# Nanobody mutations against a Pseudomonadota acid phosphatase

Target, acid phosphatase from Pseudomonadota: MNLHPRLATGLIAALLMLGTSHATAHSNETPTYGSIDRLDLTLLLPAPPTLDSPEQKAEVEAILAAQKAAGAERIAQAVKDAKGTVFDMFGQVLGAHFTAAELPATARLFARLGNSEAAVVEAAQNVFDRKRPFAADGRVQVLPQASMMSVEMAKSQGENLPTKGSWPSSRAARVTASAIVMSEIVPERKSELWSRAREYAESRVIAGMHYPQDLEMGYRAGTALAALLQADAEFKAEFAAARQETRTALGLK

Starting nanobody, numbered sequentially along the chain: QVQLQESGGGLVQPGGSLRLSCAASGSISKYFAVGWYRQAPGKQREQVATIFRRGYTFYADSVKGRFTISRDNAKNTVYLQMNSLKPEDTAVYYCNAFDIKGDRIEDDSWGQGTQVTVSS

The predicted pose of the binder on its target:
Amino acid sequence: MNLHPRLATGLIAALLMLGTSHATAHSNETPTYGSIDRLDLTLLLPAPPTLDSPEQKAEVEAILAAQKAAGAERIAQAVKDAKGTVFDMFGQVLGAHFTAAELPATARLFARLGNSEAAVVEAAQNVFDRKRPFAADGRVQVLPQASMMSVEMAKSQGENLPTKGSWPSSRAARVTASAIVMSEIVPERKSELWSRAREYAESRVIAGMHYPQDLEMGYRAGTALAALLQADAEFKAEFAAARQETRTALGLK
Amino acid sequence: QVQLQESGGGLVQPGGSLRLSCAASGSISKYFAVGWYRQAPGKQREQVATIFRRGYTFYADSVKGRFTISRDNAKNTVYLQMNSLKPEDTAVYYCNAFDIKGDRIEDDSWGQGTQVTVSS
Repeated sequence: MNLHPRLATGLIAALLMLGTSHATAHSNETPTYGSIDRLDLTLLLPAPPTLDSPEQKAEVEAILAAQKAAGAERIAQAVKDAKGTVFDMFGQVLGAHFTAAELPATARLFARLGNSEAAVVEAAQNVFDRKRPFAADGRVQVLPQASMMSVEMAKSQGENLPTKGSWPSSRAARVTASAIVMSEIVPERKSELWSRAREYAESRVIAGMHYPQDLEMGYRAGTALAALLQADAEFKAEFAAARQETRTALGLK
Repeated sequence: QVQLQESGGGLVQPGGSLRLSCAASGSISKYFAVGWYRQAPGKQREQVATIFRRGYTFYADSVKGRFTISRDNAKNTVYLQMNSLKPEDTAVYYCNAFDIKGDRIEDDSWGQGTQVTVSS
């Protein structure tokens, strides 16, 4: 029998209670922070607009207007913003040394934040099951590569479009939680981090992936997630290491 | 998912040395990072040293110049050479291997830990 090496923490309730020095339980299957178990977005968030509602119709028009107004530079940014790491989000603000290769503690912290966000948001997306804009209205284009195209064209090129519900937006939740945490690491760049976070989330509307209200619900979800993480003991320890590492790499005190 | 087993802990006097080993059940060369963490009673777990897939290393300030991490991919083993040990180094030492795919950890493996005690 191969016992997991973390006897005291092998089962969150039972193994943590075996009288160890409070070492955390290790689950090699779910590298999330444990505090997220307290967050149920289906209880926190309102239901999405129904498909035939005036709100739904207004949101589709907002997407179409955003797609029509987006120039080449904005489209290029939206293509880049399909990538989901904290380095993709904020490298433009923080500069060339803000990379996973140079910042292992930072990479770990935000990757675990990513696992935690995904677990909470995907559960809610499955329950709310709001149909994505590109699936709800054939006029909505998608942006799988450098140019806007119809859903039919994207599929003919072998692109895989999301099948999970759109409410709330995972990218909006992820970037919001990440901006809150990053603003505590580099408060000197707080305004720029938040401006970039907003831009990053809005790329999902331009890309035809989310309604504006999906983003708003993502902002709520990400804020609630960040609050739980900042109170989590394991997150706090890893945050301290990431903060010191990042500040040193950026030449900050 | 790889399984990790630490060894080499024990009781040592201040100024002494220990070499910790972390043996993996499979290839460690694929992992983004493999490293050592430690936790003293009543304290939060802290990162000690990490070696990345591409050979770059990271050390906590409290151990720089005293500890050295190294890797033997052929043996699927990572080592922590600990020199000039101090009572403050007393802790359970854990090996961790993790891999990142995109924006998430795909594999996050921890060992059971090995006790290091620096007397007096």

All structures and binding outcomes here were computed rather than measured.

## Step 1: N96E+F98G+S109T

For N96E+F98G+S109T, predicted binding was lower, and the starting design remained the reference. In the binder's CDR3, Phe98 had rested against target Arg108, while Asn96 grazed that arginine and Ser109 grazed target Asn28. The variant could not be placed reliably. Glycine may have left the arginine uncovered, but no mutation was tested alone.

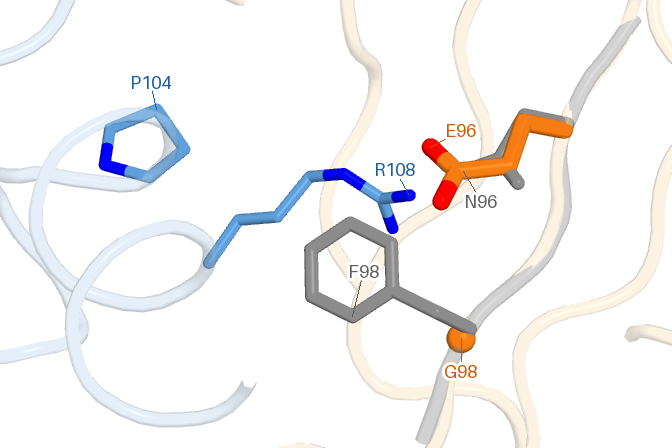
N96E and F98G overlaid on the reference pose near target Pro104 and Arg108, with old side chains gray, new ones orange and target residues blue. These views use one predicted model apiece and draw its polar contacts as dashes; the description keeps to bonds found in a majority of the models.

## Step 2: Y56S

Y56S was logged, and predicted affinity worsened. The binder's Tyr56, in CDR2, had only brushed target Ala101, yet serine left the binding mode uncertain. So light a contact does not readily explain the loss.

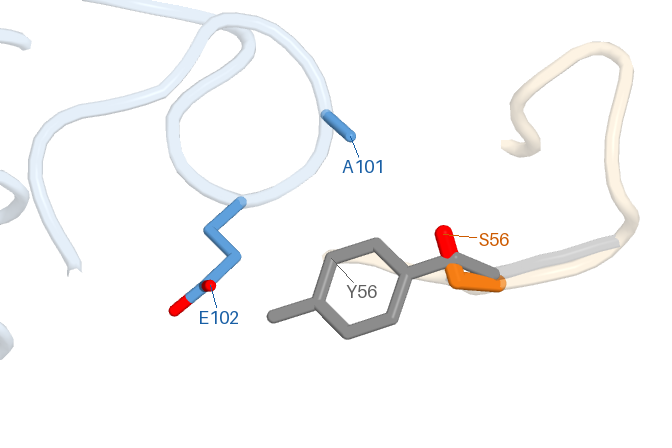
Y56S overlaid on the reference pose near target Ala101 and Glu102.

## Step 3: F52N+F98L+D107E

With F52N+F98L+D107E in place, predicted binding was far stronger, and this design became the reference. Binder Phe52 had leaned on target Pro104, whereas Asn52 hydrogen-bonded to the backbone of target Ala101. Binder Leu98 preserved the packing against target Arg108, and neither acid at binder position 107 made a lasting contact.

The pose shifted too. Binder Phe32, Arg54 and Tyr56 gained packing against target Pro104, Ala101 and Glu102, respectively, while binder Phe58 left that proline. A small amide able to pair with backbone may have helped CDR2 settle, although its contribution was not isolated.

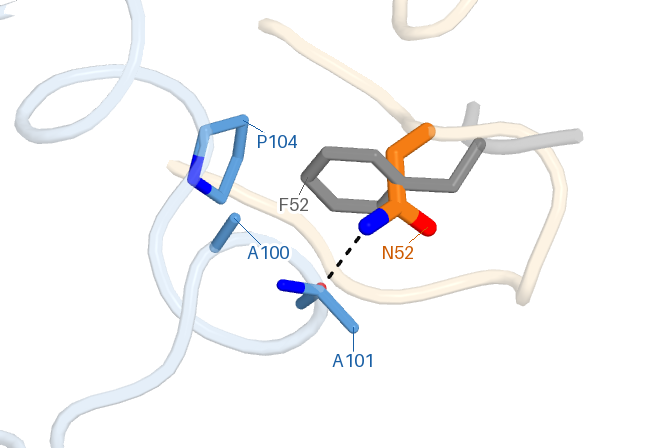
F52N beside target Ala100, Ala101 and Pro104.

## Step 4: Y56M+G102P+I105R

When Y56M+G102P+I105R was introduced, the modelled complex was far weaker, with no dependable pose. Binder Tyr56 had covered target Ala101 and Glu102, and binder Gly102 had skimmed target Thr85. Binder Ile105 had nestled among target Pro31, Ala111 and Arg112, where another arginine might be repelled. Proline could also have strained the loop.

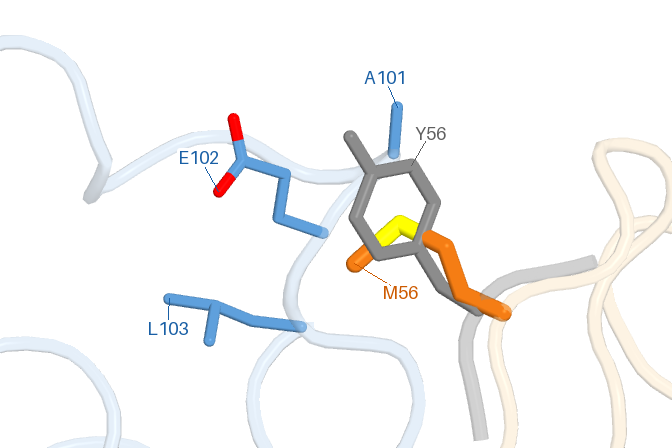
Y56M overlaid on the reference pose near target Ala101, Glu102 and Leu103.

## Step 5: Y56F+G102I+R104S

Following Y56F+G102I+R104S, the nanobody was predicted to bind much more weakly and had no clear placement. Serine removed binder Arg104's salt bridge to target Glu122, along with its like-charge encounter with target Arg174. The missing bridge, added bulk at binder position 102 or loss of the binder's Tyr56 hydroxyl could each have contributed.

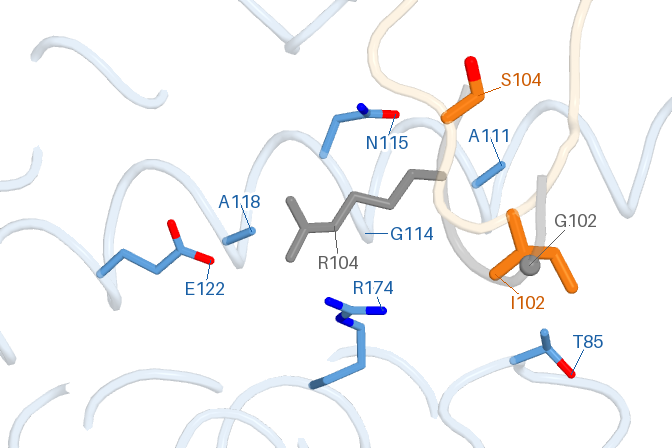
R104S and G102I overlaid on the reference pose near target Thr85, Asn115, Glu122 and Arg174.

## Step 6: F58W+L98G+I105Y

For F58W+L98G+I105Y, predicted binding was far lower, and the pose was unresolved. Binder Phe58 had fitted against target Ala105, Ala241, Gln244 and Glu245. Larger side chains there and at binder position 105 may have crowded occupied sites, while glycine removed the leucine lying against target Arg108.

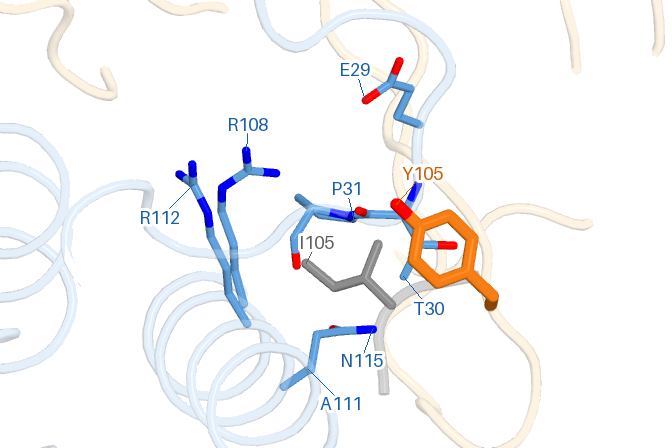
I105Y overlaid on the reference pose near target Pro31, Ala111, Arg112 and Asn115.

## Step 7: Y56D+L98I+D103K

Y56D+L98I+D103K was logged, and predicted affinity worsened sharply, leaving no trustworthy pose. Binder Asp103 had formed a salt bridge with target Arg174, so lysine probably turned attraction into repulsion. Aspartate at binder position 56 could likewise have repelled target Glu102. Any effect of the milder L98I was masked.

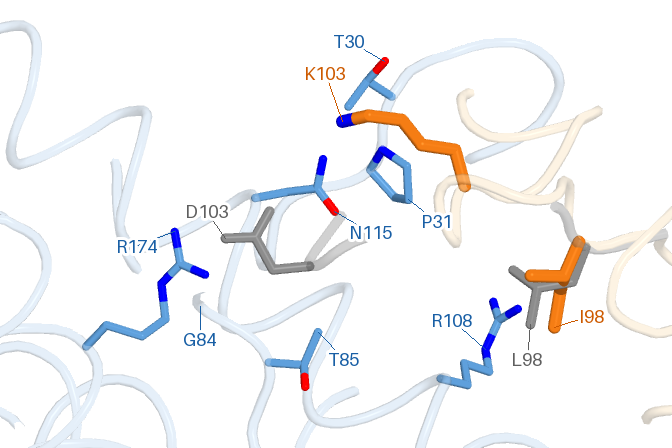
D103K and L98I overlaid on the reference pose near target Gly84, Thr85, Arg108 and Arg174.

## Step 8: F32L+N96L+D103S

With F32L+N96L+D103S in place, computed binding was much weaker than for the reference, and the new contacts were unclear. In the binder's CDR1, Phe32 had spanned target Ala100, Pro104 and Ala107, a nonpolar patch that leucine may cover less well. Serine also removed the charge paired with target Arg174, while binder Asn96 had little contact to lose.

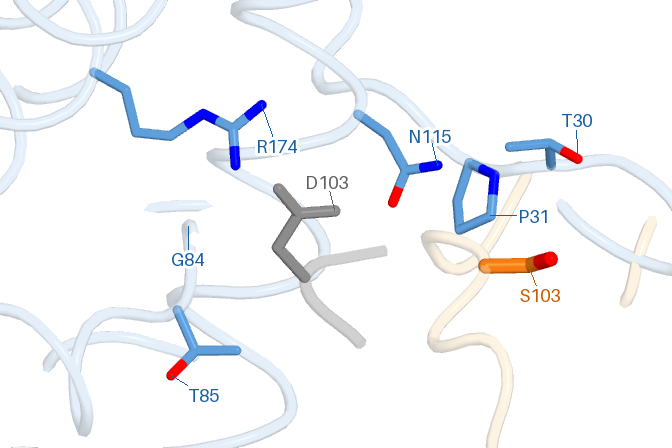
D103S overlaid on the reference pose near target Gly84, Thr85 and Arg174.

## Step 9: F32Y

When F32Y was introduced, the modelled complex was tighter, and the variant became the reference. Binder Tyr32 kept the ring's contacts with target Ala100, Pro104 and Ala107 and added a hydrogen bond to the backbone of target Ala100. That bond plausibly explains the gain, which came even though binder Arg54 lost its packing against target Ala101.

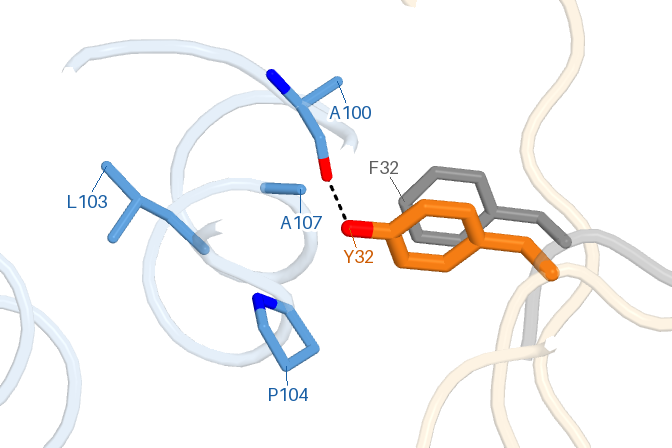
F32Y beside target Ala100, Leu103, Pro104 and Ala107.

## Step 10: Y56F+R104Y+I105E

Following Y56F+R104Y+I105E, the nanobody was expected to bind far more weakly and found no convincing pose. Replacing binder Arg104 again removed the bridge to target Glu122. Glutamate at binder position 105 might have paired with target Arg112, but burying a charge against target Pro31 and Ala111 was probably costly. These effects could not be separated.

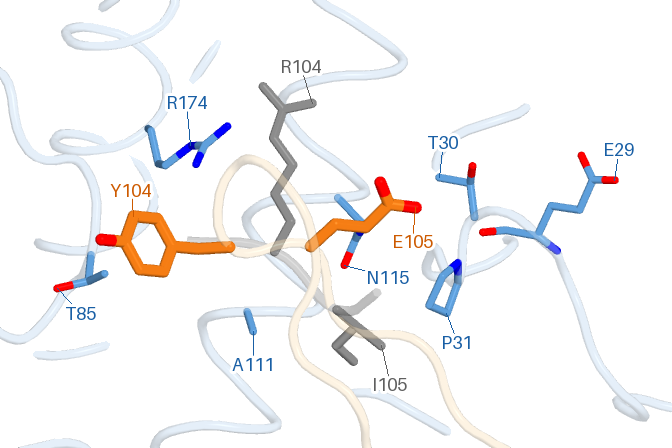
R104Y and I105E overlaid on the reference pose near target Pro31, Ala111, Asn115 and Arg174.

## Step 11: I100E

For I100E, predicted binding was far lower, with no reliable placement. Binder Ile100 had lain across target Ala107 and Ala111, one helical turn apart. Their methyl groups offer nothing to compensate a buried carboxylate, which suggests that this site needs a nonpolar partner.

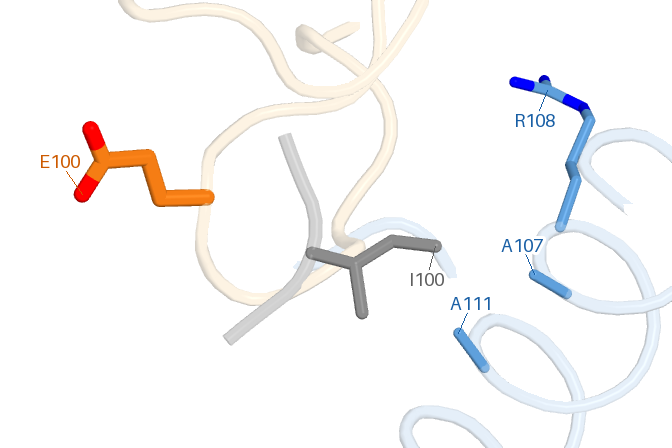
I100E overlaid on the reference pose near target Ala107, Arg108 and Ala111.

## Step 12: Y56N

Y56N was logged, and predicted affinity worsened greatly. Where binder Tyr56 had covered target Ala101 and Glu102, asparagine scarcely reached the alanine. Binder Phe58 also lost its packing against target Ala105 and Ala241, and binder Tyr37 against target Arg108. A new hydrogen bond from binder Asn96 to that arginine did not compensate. The tyrosine may therefore have braced the wider interface.

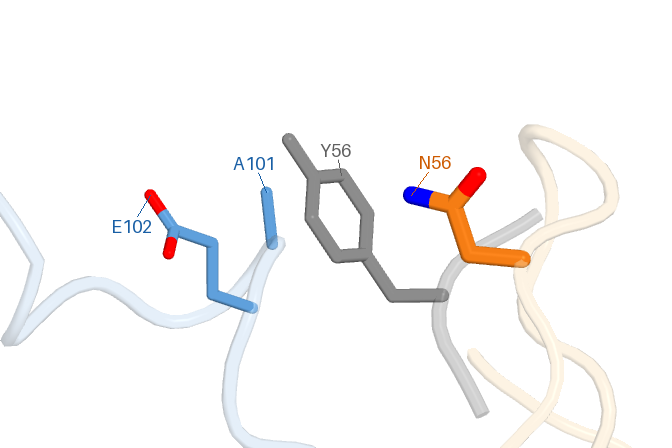
Y56N beside target Ala101 and Glu102.

## Step 13: D108Y

With D108Y in place, predicted binding was far weaker than for the reference, and the pose became uncertain. Binder Asp108 had touched target Pro31 and formed a salt bridge with target Arg108. Neutral tyrosine could not maintain that pairing and may also have been too bulky.

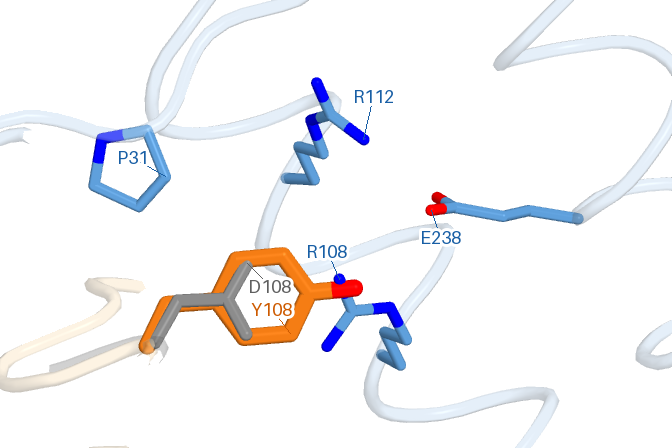
D108Y overlaid on the reference pose near target Pro31, Arg108, Arg112 and Glu238.

## Step 14: D103P

When D103P was introduced, the modelled complex was much weaker. Binder Pro103 still met target Gly84 and Thr85 and lay against target Arg174, but the salt bridge was gone. Binder Tyr37 also lost its hydrogen bond to target Arg108, and binder Thr50 its contact with target Pro104. New packing by binder Gln47, Arg54 and Arg104 did not make up the difference. The charge probably mattered, though proline may also have reshaped the loop.

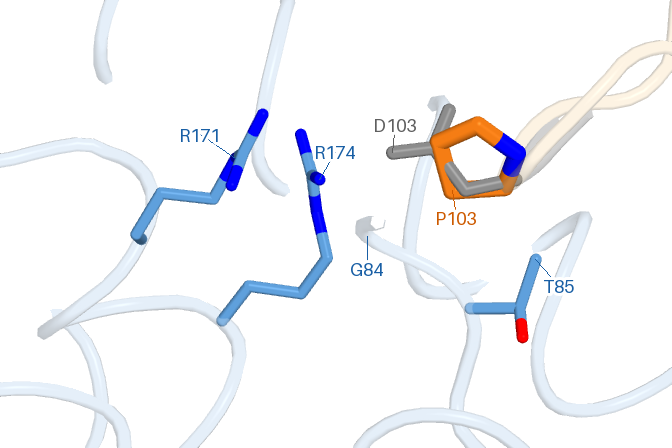
D103P beside target Gly84, Thr85, Arg171 and Arg174.

## Step 15: Y32G+L98N+D103V

Following Y32G+L98N+D103V, the nanobody was predicted to bind far more weakly, without a settled pose. It gave up the ring and hydrogen bond at target Ala100, the nonpolar side chain against target Arg108 and the acid facing target Arg174. Any of these losses could have contributed.

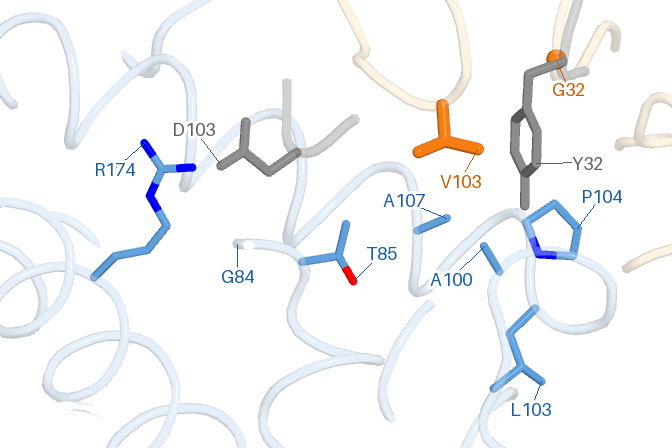
D103V and Y32G overlaid on the reference pose near target Thr85, Ala100, Pro104 and Arg174.

## Final design: F32Y+F52N+F98L+D107E

The best design carried the mutations from steps 3 and 9. It was predicted to bind far better than the start, and its interface was modelled with confidence.

Final sequence: QVQLQESGGGLVQPGGSLRLSCAASGSISKYYAVGWYRQAPGKQREQVATINRRGYTFYADSVKGRFTISRDNAKNTVYLQMNSLKPEDTAVYYCNALDIKGDRIEEDSWGQGTQVTVSS

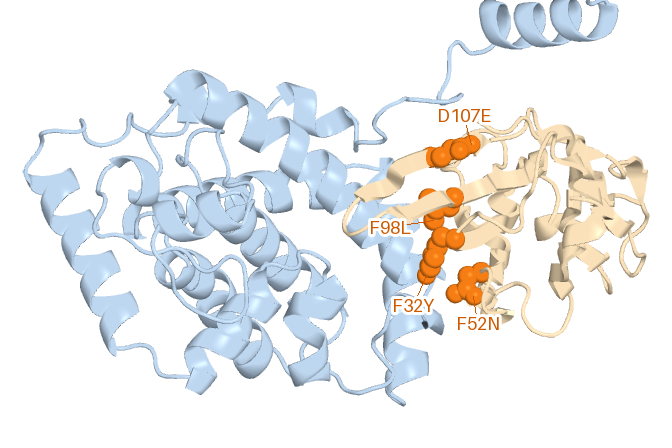
The whole final complex, with the target pale blue, the binder pale orange and side chains that differ from the start as orange spheres.

## What the predictions favored

Along the target's Ala100 to Ala111 stretch, the predictions favored nonpolar packing combined with hydrogen bonds to the backbone. On the binder, that meant tyrosine at 32 and 56 and isoleucine at 100, each supported by a single mutation. A small amide at 52, phenylalanine at 58 and aliphatic side chains at 98 and 105 also fitted, though these positions changed only in combinations.

Around that patch, they favored complementary charges: binder Asp103 with target Arg174, binder Asp108 with target Arg108 and, less certainly, binder Arg104 with target Glu122. Binder Glu107 was carried along without an evident role.

The predictions argued most directly against shrinking binder Tyr56 to a small polar residue, putting an acid at 100 or removing the acid at 103 or 108. Glycine at 98 and charged or bulkier residues at 105 also appeared only in designs predicted to bind more weakly, but always alongside other mutations.